The nanobody covers a largely helical surface of its target, a type III secretion needle co-chaperone of the EscE/YscE/SsaE family from Gammaproteobacteria. Nothing here has been made or tested: structures and binding effects alike are computed.

The target sequence is MARTERSFTSEIPDMTDVNDEPWFSTQQQLIDDERGVERDALLQKLADSARSVKRQMDAGVTPGEFARLDKLRLGLEAATDVVASVWRRHHPA

The starting nanobody is QVQLVETGGGLVQPGGSLRLSCAASGFTLSNSARGWARQVPGKGLEWVSYISGSGYIHYQDSVKGRFTISRDNAKSTVYLQMNSLKPEDTAVYYCATLDYSASPTDVDLSWGQGTQVTVSS

Predicted starting complex, target first:
């Protein structure tokens, strides 16, 4: 039962090129994604995260944690819609 | 860190109108998504409307045709024109900016303090 520290966020920020590259890198990936493979991968990750957040909220949390998770849920919902809309805008039928 | 300030809330009779404004200060990308969520008393947050950096607009079904979102990037401001207001629209309205720092799956929102909208006779 080894408890790892919160390494997922600490390790990733060491790659500072992301700070110089705005959201445009993900948007450009969606523009270049003619087959929708990147779109689908992002949508799946967002859906999985949203289900996890909802399960946590449904399992009972403190009011403060509920407020935090509720805001995260909205963020995931908007991101899902934005990913789909950026892809569709640049790949009209 | 982005700071968001809502203005324009208040008390209005059913059928009336209000215009909410949300000014951002600090660093804000012109491509960020911006929007309005509301919290009805005793309930969780729900999106009302948002507008993406690419110009895609979403409205909750219950406000379509009555509310209009717009943005003025030169002023770093997003607006919500609310017409034909109903008692069901009574809520605290929060503006938000969707920050896509490293990945869309690490979404984090910057939120304003909220402005009360009350629709009552």
């Amino acid at each position: 039962m080894a408890r790892t520290e919160r390494s997922f966020t600490s390790e990733i920020p060491d790659m500072t090129d992301v700070n110089d590259e705005p959201w445009f890198s993900t948007q450009q990936q969606l523009i270049d994604d003619e087959r929708g493979v990147e779109r689908d991968a992002l949508l799946q990750k967002l859906a999985d995260s949203a289900r996890s957040v909802k399960r946590q909220m449904d399992a009972g949390v403190t009011p403060g944690e509920f407020a935090r998770l509720d805001k995260l849920r909205l963020g995931l919902e908007a991101a899902t819609d934005v990913v789909a809309s950026v892809w569709r805008r640049h790949h009209p039928a | 860190q982005v700071q968001l300030v809502e203005t324009g809330g208040g008390l209005v009779q059913p059928g009336g109108s209000l215009r909410l404004s949300c000014a951002a200060s600090g660093f804000t990308l012109s491509n960020s998504a911006r929007g309005w969520a509301r919290q009805v008393p005793g309930k969780g947050l729900e999106w009302v409307s948002y507008i993406s950096g690419s110009g895609y607009i979403h409205y909750q079904d219950s406000v379509k045709g009555r509310f209009t979102i717009s943005r003025d990037n030169a002023k770093s401001t997003v607006y919500l024109q609310m017409n034909s207001l109903k008692p069901e629209d009574t809520a605290v309205y929060y503006c938000a900016t969707l920050d896509y720092s490293a990945s869309p799956t690490d979404v984090d929102l910057s939120w304003g303090q909220g402005t009360q909208v009350t629709v009552s006779s």

Numbering runs sequentially along each chain, without antibody conventions. The binder's framework residues L45, W47 and W111 gather around target L74. In CDR2, Y50 and Y56 hydrogen-bond to target D81, while CDR3 reaches across target W23, L42 and G75. Mutations always refer to the binder, and each candidate is compared with the working design, the best so far.

We begin with N31F+P104W+T105A. N31 grazes target F24, P104 rests against target W23, T26, L42 and V83, and T105 meets target K45 and L46. The mutations make predicted binding stronger and are kept. The binder shifts, with F31 brushing target W23, W104 retaining only L42, and A105 making no steady contact. These sparser contacts do not explain the gain.

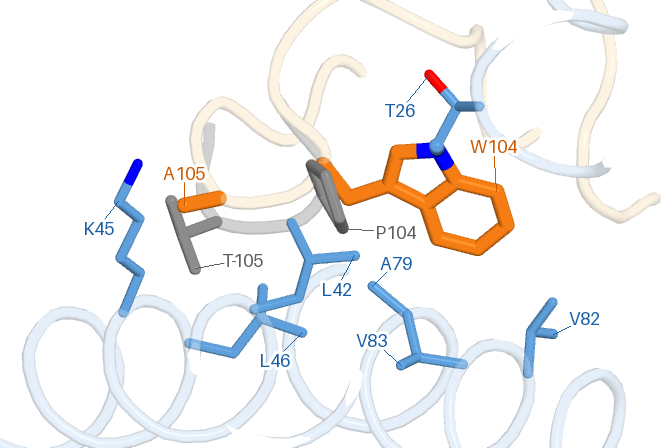
P104W+T105A near target L42, K45 and L46, with the old binder overlaid on the new pose; old side chains are gray, new ones orange and target residues blue. Dashes in these pictures mark polar contacts in a single prediction; the text follows the consensus of the predictions, so the two can differ.

In L98V+D99E+L109F, L98 starts against target A78 and A79, L109 against target G75, and D99 has no steady partner. The modelled binder holds the target less firmly. In a shifted pose, V98 meets target G75, F109 moves to K71, and E99 stays free. Binder W47 also loses target E77, so the rearrangement may fit this helix less well.

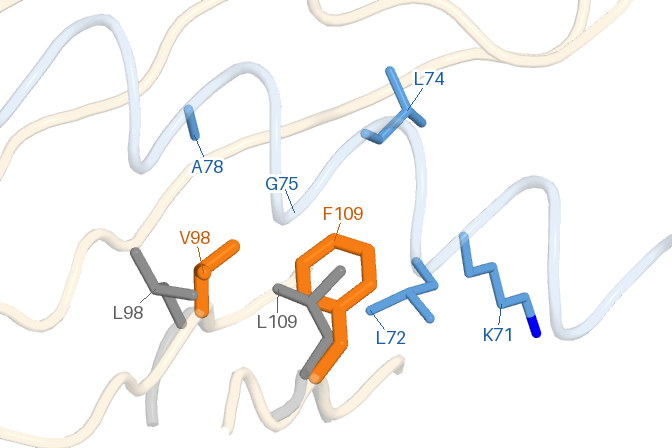
L109F+L98V near target K71, G75 and A78, with the old binder overlaid on the new pose.

L29Y+F31H+Y50W replaces the unengaged L29, the F31 that skims target W23, and Y50, which lies over target A78 and bonds to D81. Against the working design, predicted binding is much looser. No reliable placement emerges. Tryptophan may be too bulky at 50, though the other mutations could contribute.

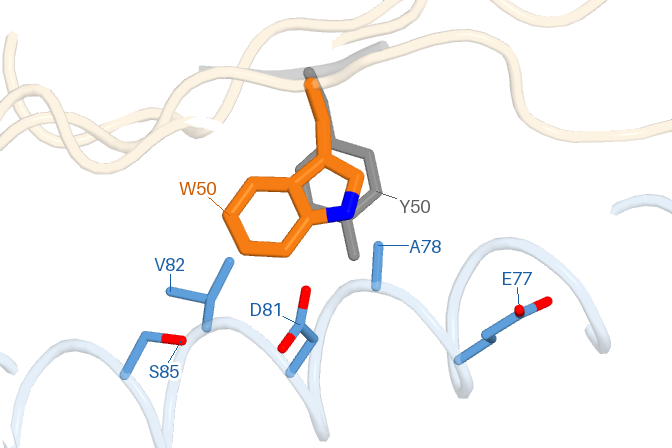
Y50W overlaid on the earlier pose, beside target A78 and D81.

For S30Y+S54W+Y56H, S30 has no steady contact, S54 brushes target Q27, V86 and R89, and Y56 lies along target D81 and S85. Binding is expected to be greatly reduced. The complex is too uncertain to read, but histidine may not reach D81 as the tyrosine hydroxyl does.

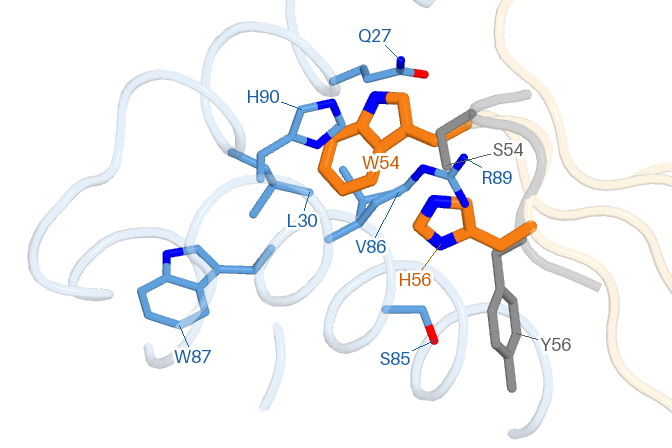
S54W+Y56H overlaid on the earlier pose, near target Q27, S85 and R89.

S103D+W104S+A105D alters three consecutive CDR3 residues, of which only W104 has a steady contact, with target L42. It makes predicted binding stronger and becomes the working design. D103 just reaches target S25 and Q29, while S104 and D105 engage nothing steadily. As the pose shifts, binder Y100 gains target L46, and A102 gains T26 and L42. A more polar stretch may let these neighbors settle onto the hydrophobic surface.

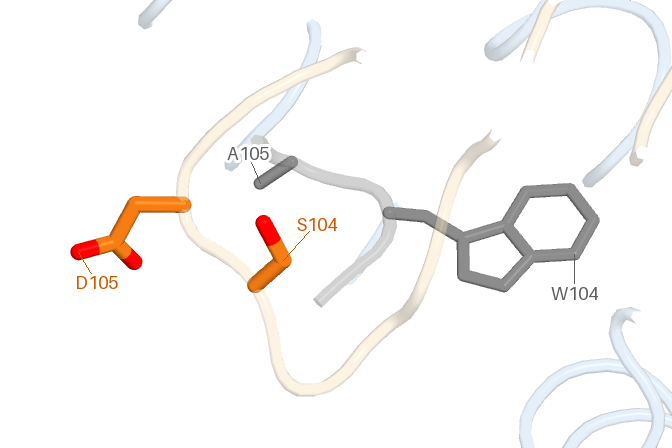
W104S+A105D with the old binder overlaid on the new pose and no target residue close enough to draw.

With S54Y+G55S+V107N, we change two CDR2 residues lightly touching target R89, along with V107, which sits against target G75 and L76. The binder is predicted to hold far less firmly. It finds no dependable pose. Asparagine plausibly suits that nonpolar patch poorly, and CDR2 may need its small residues.

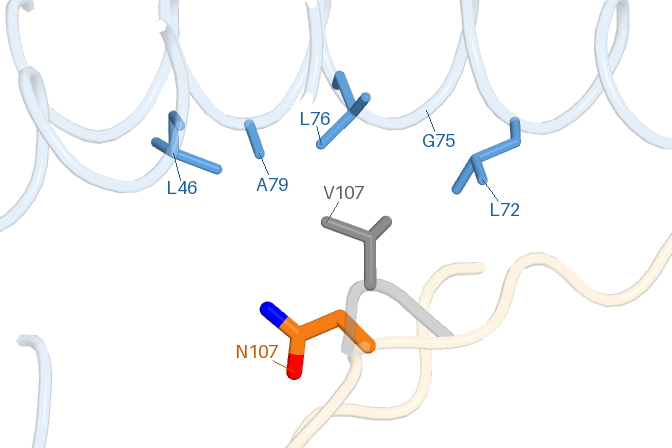
V107N overlaid on the earlier pose, beside target G75 and L76.

In L29F+H58N+D99E, L29 grazes target R6, H58 grazes target D81, and D99 now forms a salt bridge with R6. The candidate produces much looser computed binding. Its placement is unresolved, and since glutamate preserves the charge at 99, no simple cause stands out.

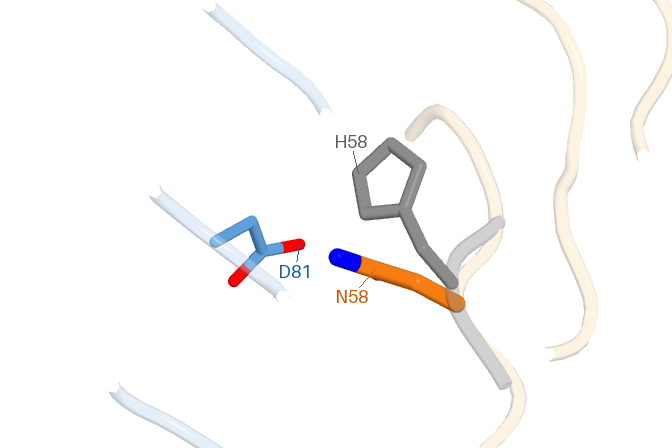
H58N overlaid on the earlier pose, beside target D81.

S32R+D99P+S101Y affects the contact of S32 with target W23, that same salt bridge, and the light touch of S101 on target T26. Predicted binding is sharply reduced. R32 meets target E21, P99 meets G75, L76 and A79, and Y101 meets L42 and K45. However, the shifted binder loses the backbone hydrogen bonds from its L45 to target D70 and R73, and the bond from Y56 to D81. The new packing probably cannot repay those losses.

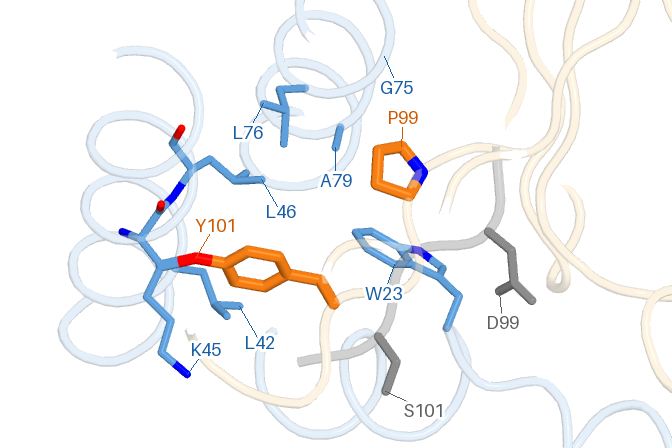
S101Y+D99P among target L42, K45, G75, L76 and A79.

Y50P+S54T+S101R removes the tyrosine over target A78 and D81, plus two serines with only glancing contacts. It makes predicted binding much weaker. There is no trustworthy pose, but proline cannot replace the ring's packing and may distort the strand.

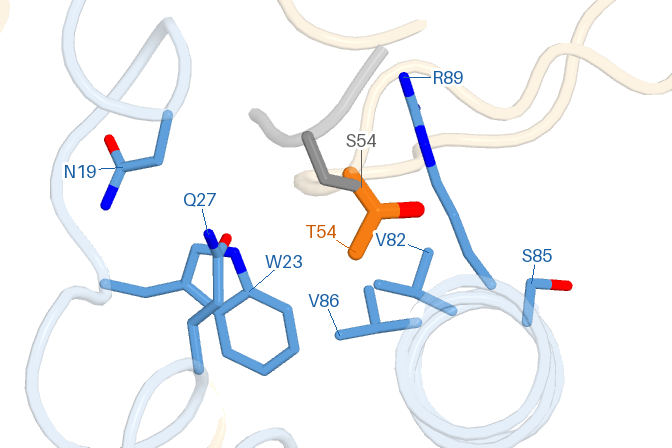
S54T overlaid on the earlier pose, near target Q27, V86 and R89.

In F31S+A33V+L98V, F31 skims target W23, A33 skims target V82, and L98 covers target G75, A78 and A79. The modelled binder holds more firmly, and all three mutations are carried forward. In the shifted pose, S31 hydrogen-bonds to target E21 and nestles against W23 and F24. Binder L29 and S30 also engage E21. V33 leans on target W23, and V98 bonds to it through the backbone. A smaller residue at 31 may let CDR1 approach closely. L98V also appeared in a losing candidate, so it cannot be credited alone.

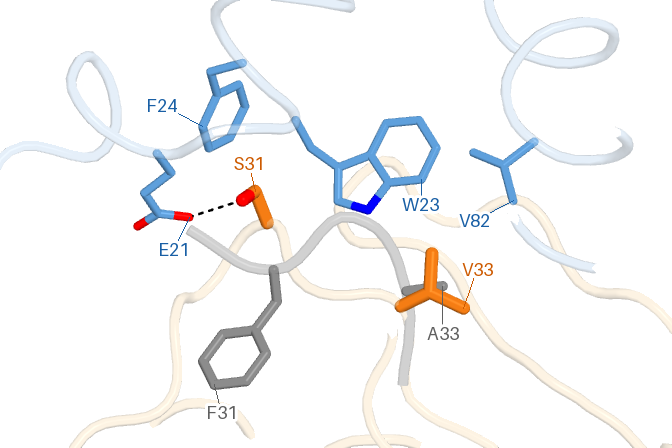
F31S+A33V beside target E21, W23, F24 and V82.

L29K+D99W+S101L starts from L29 against target E21 and P22, D99 brushing target W23, and S101 on P22. Predicted binding is far looser than in the working design. K29 keeps E21, W99 meets W23, and L101 keeps P22. Yet binder S31 loses its backbone bond to E21 and A102 loses target L42, suggesting that the larger side chains unseat both loops.

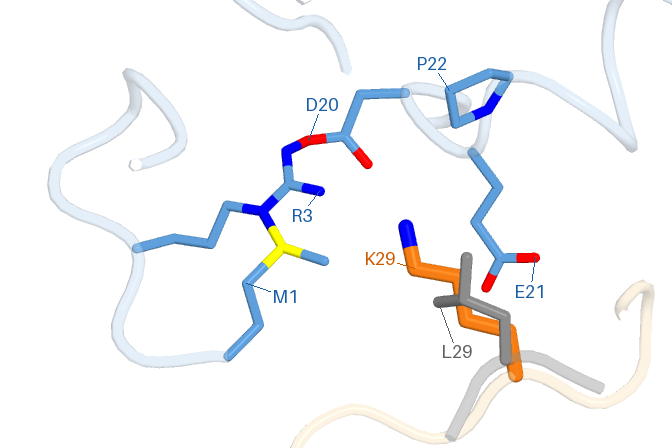
L29K near target D20, E21 and P22, with the old binder overlaid on the new pose.

L29R+Y56Q+D99I changes the same L29 and D99, along with the Y56 bonded to target D81. Binding is expected to fall steeply. R29 and I99 have no steady partners, Q56 only grazes target S85, and binder S30 loses a bond to target E21. Glutamine apparently replaces neither the ring nor its hydroxyl.

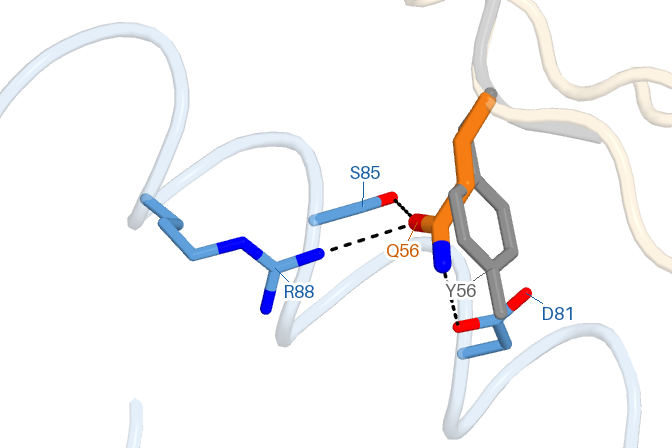
Y56Q near target D81, S85 and R88, with the old binder overlaid on the new pose.

For S30A+Y50F+L109M, S30 bonds to target E21, Y50 bonds to target D81, and L109 lies against target L72 and G75. The mutations leave predicted binding about the same, and the working design stays. A30 disengages, F50 keeps the packing without the bond, and M109 adds target K71. The ring at 50 seems to matter more than its hydroxyl, although methionine could be offsetting a loss.

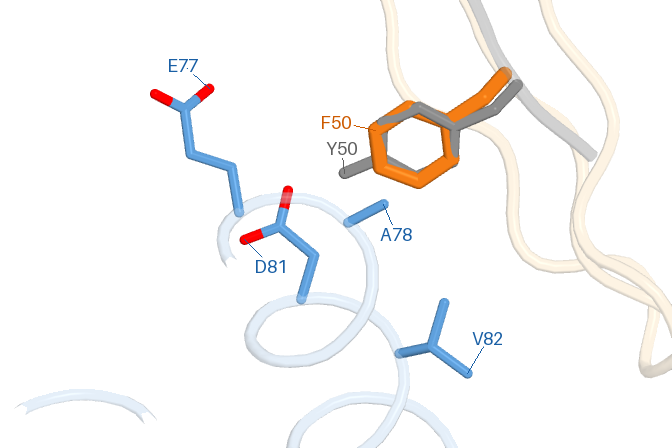
Y50F beside target A78 and D81.

Y50L+V107M+L109N replaces that ring over target A78 and both aliphatic residues flanking target G75. The modelled binder holds far less firmly. None of the new side chains makes steady contact, the pose moves, and binder Y56 loses its bond to target D81. Disturbing two packing sites together probably dislodges the binder.

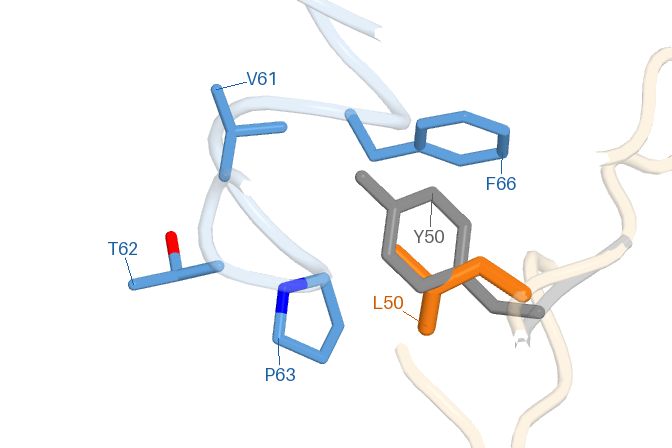
Y50L near target V61, P63 and F66, with the old binder overlaid on the new pose.

In L29F+S31Y+Y50H, L29 and S31 both engage target E21, and Y50 covers target A78 and D81. The combination produces much looser predicted binding. No pose is convincing. Tyrosine may crowd the close approach at 31, and histidine is a smaller, more polar ring at 50.

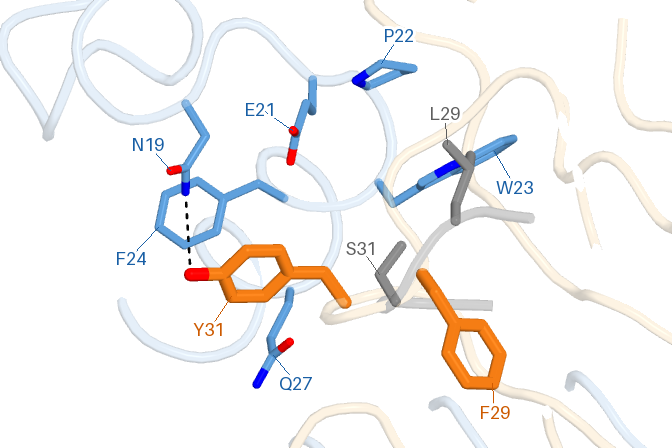
S31Y+L29F near target E21, P22, W23 and F24.

L29F+S31N+Y56W changes the same two partners of target E21, and the tyrosine along target D81 and S85. Computed binding is reduced. F29 keeps target E21 and P22, and W56 adds target V82 but no longer bonds to D81. N31 makes only glancing contacts, and binder S30 loses its bonds to E21. The extra packing seems not to cover the missing hydrogen bonds.

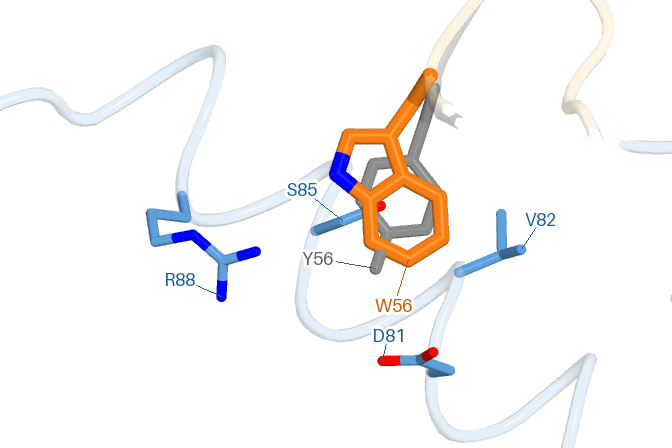
Y56W beside target D81, V82 and S85.

With L29F+S54G+L109F, L29 begins on target E21 and P22, S54 brushes target Q27 and R89, and L109 meets target L72 and G75. The mutations make predicted binding much weaker. F29 loses P22, G54 only skims Q27, and F109 trades G75 for K71. Binder S30 also loses its bonds to E21, and S31 loses target F24. The rigid rings may fit less snugly than the leucines.

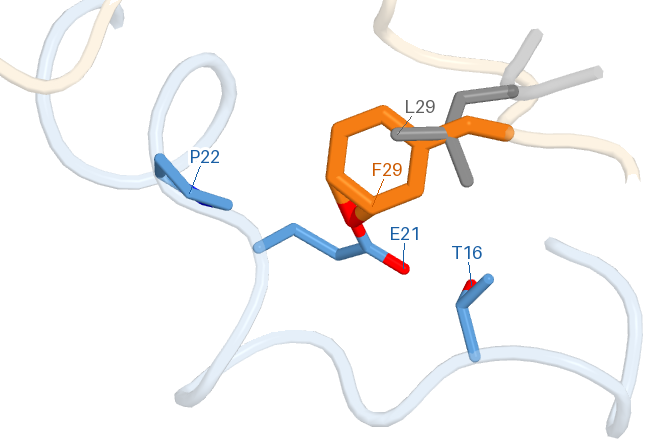
L29F near target T16, E21 and P22.

The best design overall is therefore the one reached with F31S+A33V+L98V. It differs from the start by N31S+A33V+L98V+S103D+P104S+T105D and is predicted to bind far better, with a confidently modelled interface.

Its sequence is QVQLVETGGGLVQPGGSLRLSCAASGFTLSSSVRGWARQVPGKGLEWVSYISGSGYIHYQDSVKGRFTISRDNAKSTVYLQMNSLKPEDTAVYYCATVDYSADSDDVDLSWGQGTQVTVSS

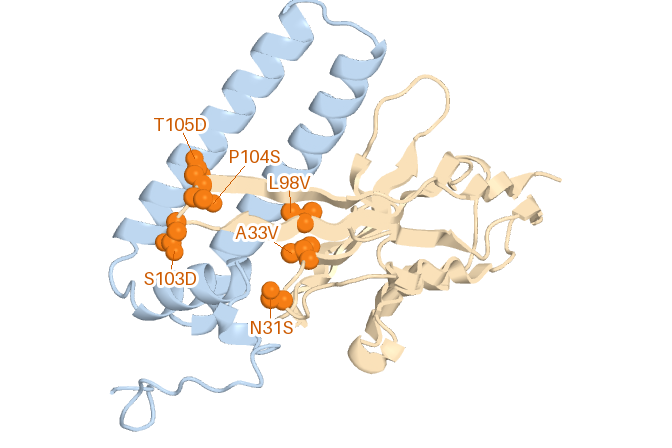
The whole final complex, with the target pale blue, the binder pale orange and side chains that differ from the start as orange spheres.

The predictions favor a binder that keeps framework L45, W47 and W111 around target L74, with aliphatic side chains at 107 and 109 beside target G75. At target A78 and D81, they favor tyrosine or phenylalanine at binder position 50 and a hydrogen-bonding tyrosine at 56. Target E21 through F24 appears best met by leucine at 29, serine at 31 and compact valines at 33 and 98. Binder Y100 and A102 cover the hydrophobic patch around target L42 and L46, while 103 through 105 can be small and polar.

The predictions disfavor large or basic replacements at 29, bulk at 101, phenylalanine at 109, asparagine at 107 or 109, and extra packing that costs the hydrogen bonds made by binder S31, L45 and Y56. Because the mutations come in threes, each single-position preference remains an inference.